Changes to a minibinder against the NADH dehydrogenase 30 kDa subunit

The target was the bacterial NADH dehydrogenase (ubiquinone) 30 kDa subunit.

Target sequence: MSRCKPEYVKDSKKPEEVAGCLQERFEDALESLEIREYKGGISNEVQYKDMYLKVKREKFLDLIDTLMTFDFLHFQVMSGNDDGDVVTLNYHCTLFRSSERGKEIGLCISVAVPKDDLRMPSLWGRIPGVEYSEREMREMLGVDFEGLPNKGLIFLPEDWDEDIKPWRRDDTGPSPEDVRELS

Starting minibinder: GNREFLKQRLIEMWRGVVGGDPLQLELFLAILRRKFGASKEELFEVVREVFPQFSDEEVRRVVNN

Computed backbone of the complex, before any changes:
């Protein structure tokens, strides 16, 4: 009989304690931090707290390493958007997942990546589970994840012109003709 | 299988696309049809889930086109 369980801490920390640590350590590299409350569960409502962070790209991996000193950092998924001069990446994670219900902290870590230098350090070496998300963001938005070993297309066909990035709203985005020819 | 896993990834990824402009809808349909072989019935149901901002009429028009 085998039970495989990540090593989590027994006691969580309050979101305000985590926030204070991050603010002290990262200062102006932590561009914003907000704690939001919400209720979860249908039959047994519990109050949860999410933390929304913006961090400079140059300190992103250091921020991740700092978060990992509190507990095993559970990666869920990435999202991203073309925000004009930047591509914004959002890393959705959870801290204190195995603690008492309602004590976990949802994290949304946002990084603005300038379009004139569309490179991001890959999180893969720390958290291999990001692979599909990073490949998806590369495929759709054009972010070059430095250190990501598999950069193959997932959804677009093999003959797709990889210079065309489906989620971009600039010259690299698809034309209606590109989409029709895919059909 | 792996096909279903990747199809679910596509659905989850595309759910985050804000605005839902018609070109994004057409692209999503093309990928589902070409990569995953989705039927018209499957396309209609999945697109309603991902792009709830479009009416059933709009989705049906694009799916049948």
């Amino acid at each position: 009989m085998s039970r495989c369980k990540p090593e989590y801490v027994k006691d969580s920390k309050k979101p305000e304690e985590v926030a204070g640590c991050l603010q002290e350590r990262f200062e102006d590299a932590l561009e914003s931090l907000e704690i939001r409350e919400y209720k979860g569960g249908i039959s047994n409502e519990v109050q949860y707290k999410d933390m929304y962070l913006k961090v400079k790209r140059e300190k992103f991996l250091d921020l991740i390493d700092t978060l990992m000193t509190f507990d095993f950092l559970h990666f869920q998924v990435m999202s991203g958007n073309d925000d004009g001069d930047v591509v914004t990446l959002n890393y959705h994670c959870t801290l204190f997942r195995s603690s008492e219900r309602g004590k976990e902290i949802g994290l949304c870590i946002s990084v603005a990546v300038p379009k004139d230098d569309l490179r991001m350090p890959s999180l893969w070496g720390r958290i291999p589970g990001v692979e599909y998300s990073e490949r998806e963001m590369r495929e759709m938005l054009g972010v070059d994840f430095e250190g990501l070993p598999n950069k193959g297309l997932i959804f677009l066909p093999e003959d797709w012109d990889e210079d065309i990035k489906p989620w971009r709203r600039d010259d690299t985005g698809p034309s209606p003709e590109d989409v029709r020819e895919l059909s | 299988g792996n096909r279903e896993f990747l199809k679910q990834r596509l659905i989850e990824m595309w759910r985050g696309v804000v605005g839902g402009d018609p070109l994004q809808l057409e692209l999503f349909l093309a990928i589902l049809r070409r990569k995953f072989g989705a039927s018209k019935e499957e396309l209609f149901e999945v697109v309603r889930e991902v792009f709830p901002q479009f009416s059933d009429e709009e989705v049906r028009r694009v799916v049948n086109n």

Nothing was measured in a laboratory: all structures were predicted, and each outcome reflected how the modelled interface scored.

Round 1. L23Y put an aromatic ring in the binder's second helix, where leucine had rested against target P174, S175, P176 and V179. The variant ranked worse, and the starting design remained the parent. No reliable binding pose emerged, so the tyrosine's contacts were unknown; it may have been too bulky for this proline-rich patch.

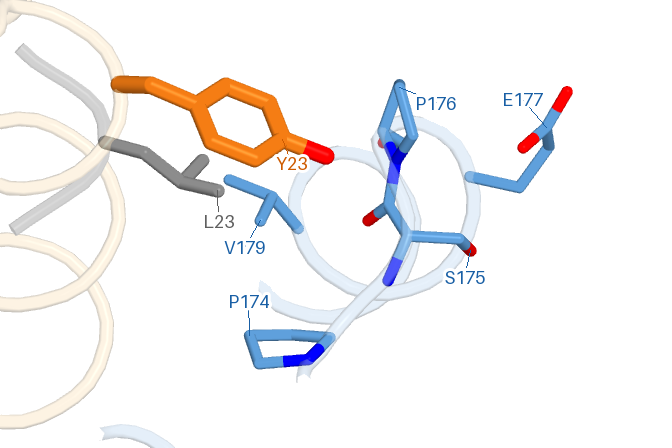
L23Y beside target P174, S175, P176, E177 and V179, with the old side chain gray, the new one orange and target residues blue. Throughout, dashed lines are the polar contacts of just the one model drawn; the text follows the consensus of the predictions, so the two can differ.

Round 2. Q24L replaced a second-helix glutamine that hydrogen-bonded to the backbone of target P166. Predicted binding improved, and the variant became the parent. Leucine only grazed P166, but binder W14 now lay against that proline, and binder R9 added packing with target E136 and F155. A nonpolar neighbor may have helped the first helix settle, outweighing the loss of hydrogen bonds here and at binder K35.

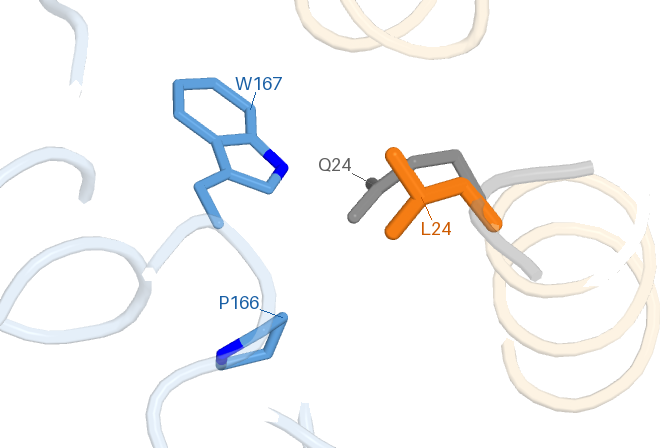
Q24L with target P166 and W167.

Round 3. V17I enlarged a first-helix valine that leaned on target W167. The change was computed to be unfavorable and was dropped. Isoleucine still met W167, but binder L6 traded target Y132 for F155, and binder I31 lost F155. The extra carbon probably shifted packing elsewhere in the interface.

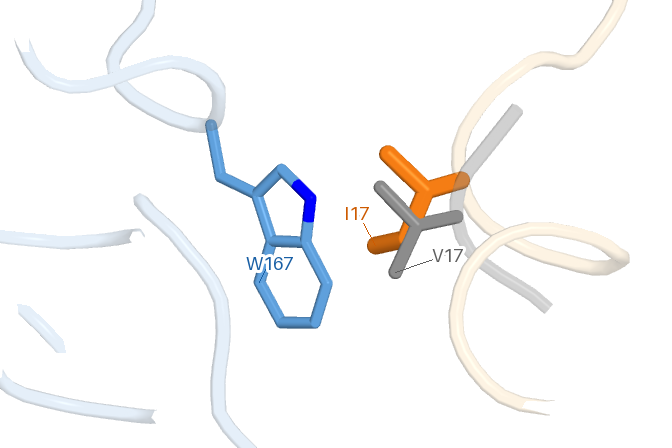
V17I next to target W167.

Round 4. W14Q+E26S altered a first-helix tryptophan in contact with target M140, P166 and W167, and a second-helix glutamate lying against target V179. Predicted affinity was far lower, so the parent stayed. The variant could not be placed on the target with confidence. Removing an aromatic ring from a hydrophobic patch was a plausible cause, although neither change was tested alone.

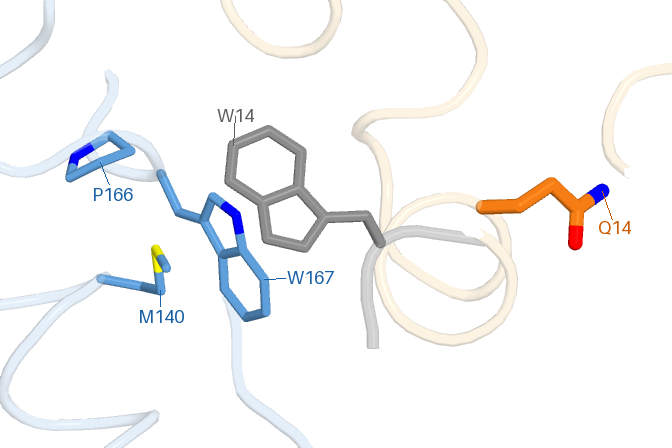
W14Q, overlaid on the parent's pose, with target M140, P166 and W167.

Round 5. W14F exchanged the same tryptophan, still against target M140, P166 and W167, for phenylalanine. This design was superior by the score and was carried forward. F14 kept M140 and W167 while giving up P166. Binder A30 reached target S183, and binder K35 regained its hydrogen bond to the backbone of target I154. The smaller ring apparently preserved the hydrophobic contact while letting the second helix sit better.

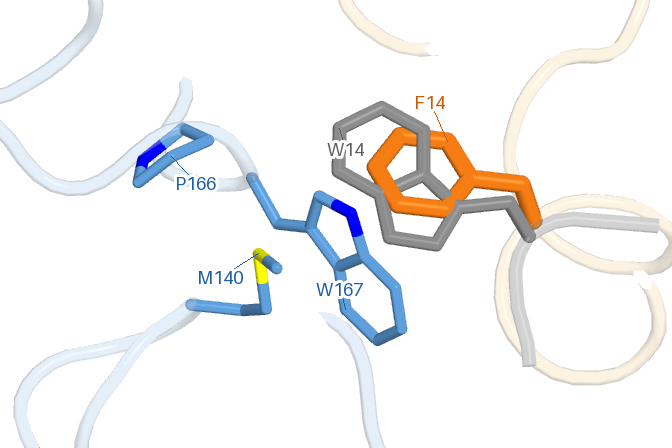
W14F with target M140, P166 and W167.

Round 6. M13I+I31L changed a first-helix methionine touching target E136, M140, F155 and W167, and a second-helix isoleucine touching target F155 and L156. The pair ranked better, and both changes entered the parent. I13 retained all those partners but M140, while L31 kept both of its own and added target L182. The reshaped side chains may have fitted more closely around F155, though the gain could not be assigned to either one.

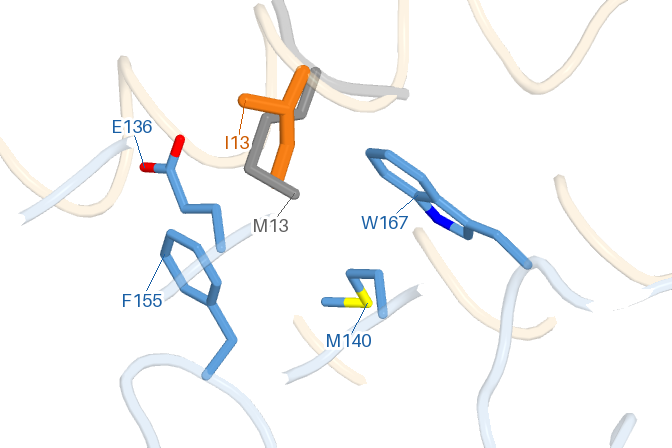
M13I among target E136, M140, F155 and W167.

Round 7. K40E reversed a charge in the third helix, where lysine had no lasting contact with the target. Predicted binding was greatly reduced, and lysine was retained. Glutamate likewise found no steady partner; binder L23 gained target P174, and binder R9 lost target Y132. These small shifts did not explain so large an effect.

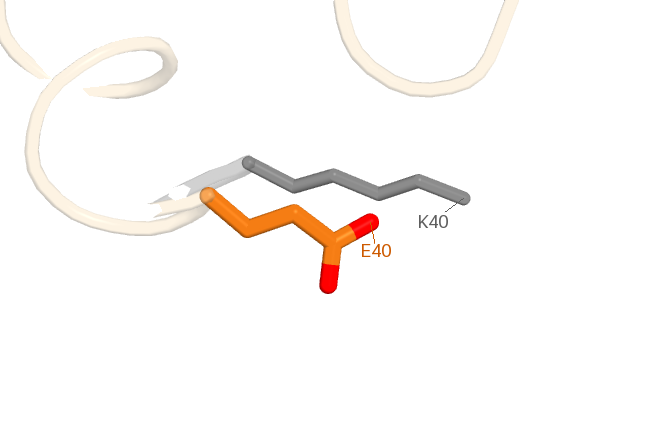
K40E, with no target residue near enough to draw.

Round 8. V17L+L27I changed the binder valine on target W167 and a second-helix leucine spanning target P166 and V179. The variant was far inferior by the score and was set aside. L17 no longer held W167, and I27 exchanged P166 for P174. Binder R9 also lost target Y132 and S133, and binder F14 lost target M140. Side-chain shape evidently mattered beyond hydrophobicity, but either change could have been responsible.

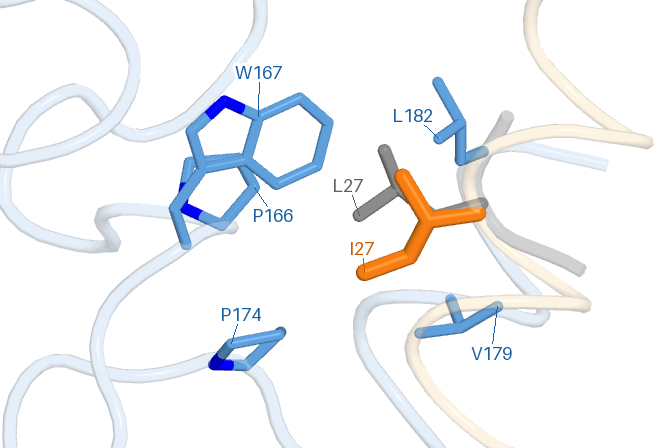
L27I with target P166, W167, P174, V179 and L182.

Round 9. F5I replaced a ring early in the first helix that lay against target Y132. Predicted binding was essentially unchanged, and the parent was kept. Isoleucine made no persistent contact, and binder R9 also left Y132, suggesting that this packing contributed little.

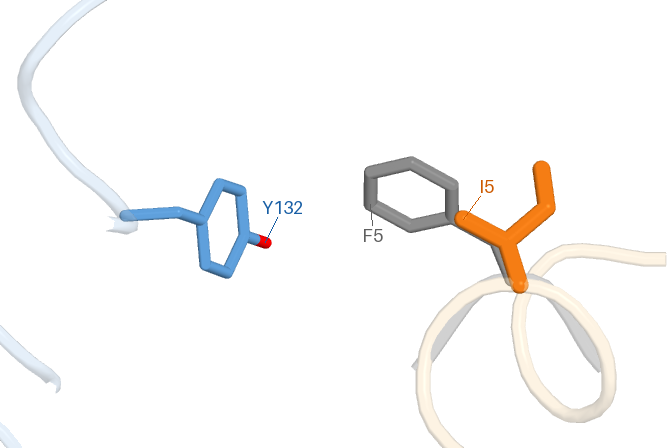
F5I near target Y132.

Round 10. L23V shortened the binder leucine that now sat against target P176 and V179. It ranked far worse and was not adopted. Valine touched P174 and P176 but not V179, while binder F5 and R9 lost target Y132, and R9 its hydrogen bond to target S133. Together with L23Y, this suggested a site matched to leucine's size and shape.

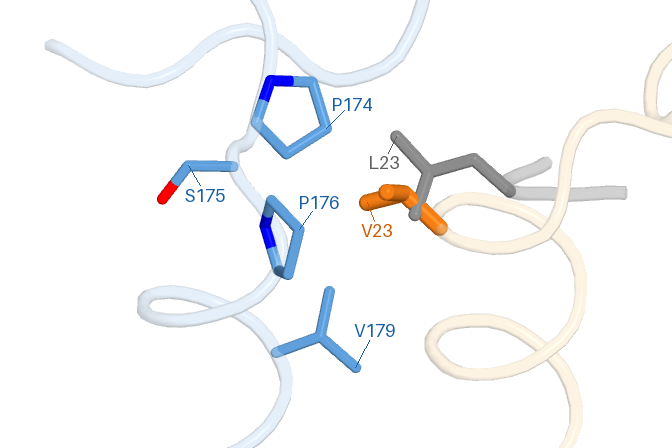
L23V beside target P174, S175, P176 and V179.

Round 11. L6D introduced an acid where a first-helix leucine met target Y132 and I154. The change was computed to be about neutral, leaving the parent in place. Aspartate kept both contacts and hydrogen-bonded to Y132, but binder R9 lost its bond to target S133, and binder L31 lost target F155. Gains and losses may have cancelled.

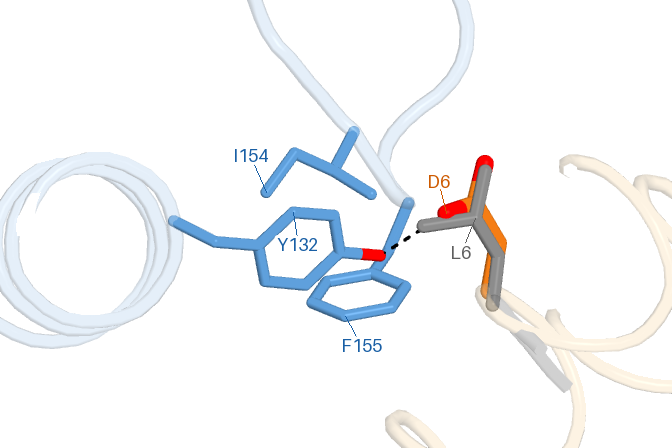
L6D with target Y132, I154 and F155.

Round 12. F5E+N65S changed the binder phenylalanine on target Y132 and the binder's terminal asparagine, which had no stable target partner. The variant ranked about level with the parent and did not replace it. Neither new residue engaged the target steadily, again implying that the ring at position 5 was dispensable.

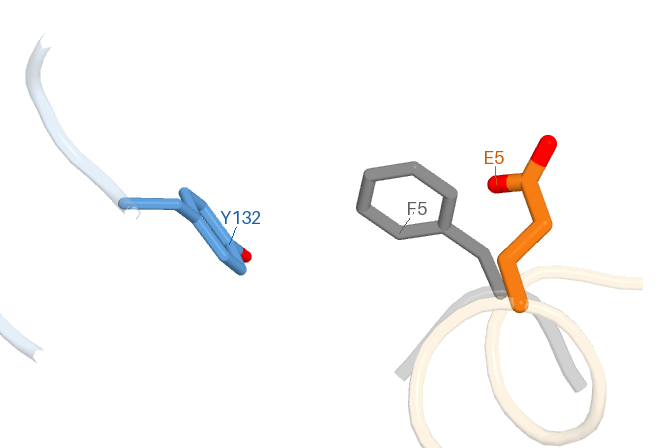
F5E near target Y132.

Round 13. E26R reversed the charge of the second-helix glutamate lying against target V179. Predicted affinity was much lower, and glutamate stayed. Arginine scarcely reached V179; binder R9 lost target Y132 and S133, and binder F14 lost target M140, although binder N2 gained a hydrogen bond to Y132. Repulsion from nearby target R180 may have unsettled the interface.

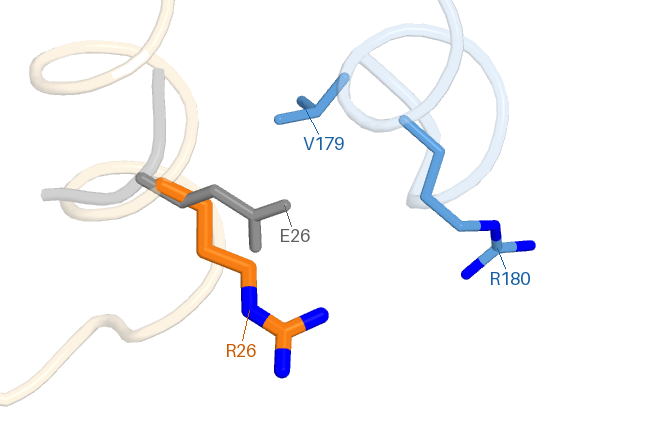
E26R with target V179 and R180.

Round 14. L31F placed a ring where the binder's leucine contacted target F155, L156 and L182. The change was computed to be strongly unfavorable and was discarded. No dependable pose was obtained. Since isoleucine and leucine had both been accommodated, the space was probably too tight for a larger, rigid side chain.

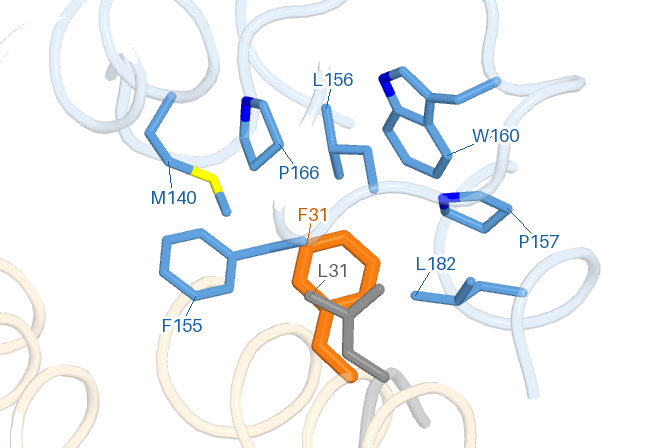
L31F among target M140, F155, L156, P157, W160, P166 and L182.

Round 15. R34K replaced a second-helix arginine that lay along target P157 and L182 and formed a salt bridge with target D159. Predicted binding was sharply reduced, and the parent stood. Lysine kept only L182, and first-helix contacts with target Y132, S133 and M140 were lost. Positive charge alone seemed insufficient without arginine's reach and broad guanidinium group.

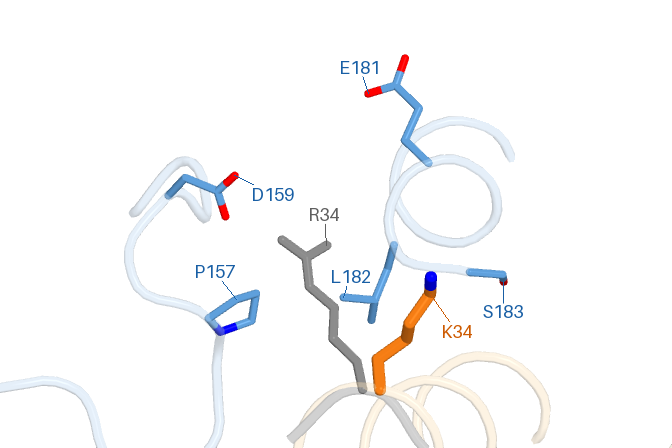
R34K with target P157, D159, E181, L182 and S183.

The best design was the parent established in round 6. It carried M13I+W14F+Q24L+I31L, ranked far better than the start and had a confidently predicted interface.

Final sequence: GNREFLKQRLIEIFRGVVGGDPLLLELFLALLRRKFGASKEELFEVVREVFPQFSDEEVRRVVNN

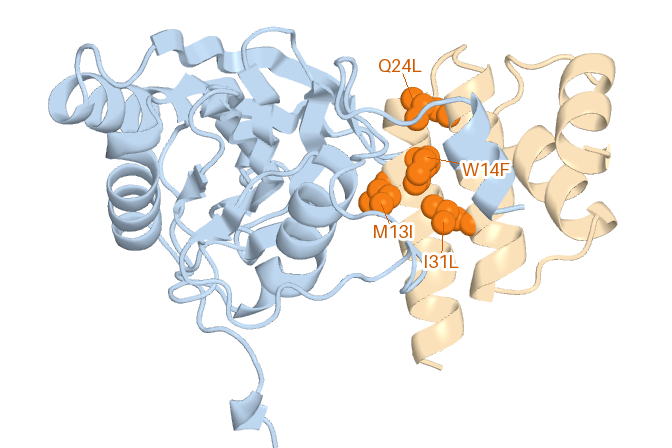
The final complex, with the target pale blue, the binder pale orange and side chains that differ from the start as orange spheres.

The predictions favored a closely fitted hydrophobic face on two binder helices. On the first, L10, I13, F14 and V17 covered target M140, F155 and W167, with phenylalanine preferred to tryptophan at 14 and valine to isoleucine at 17. On the second, L23, L27, A30 and L31 met target residues including L156, P166, P176, V179 and L182, F36 added to the cover of target F155, and leucine was preferred to glutamine at 24. Polar contacts flanked this face: binder R9 and R34 paired with target E136 and D159, and binder K35 bonded to the backbone of target I154, though of these only R34 was varied.

Binder positions 5 and 6 tolerated the changes tried, including acids. The predictions argued against aromatic rings at 23 or 31, valine at 23, lysine at 34, charge reversal at 26 or 40, and the pairs W14Q+E26S and V17L+L27I. Overall, they favored nonpolar side chains of well-matched shape in the center, with an arginine reaching target D159.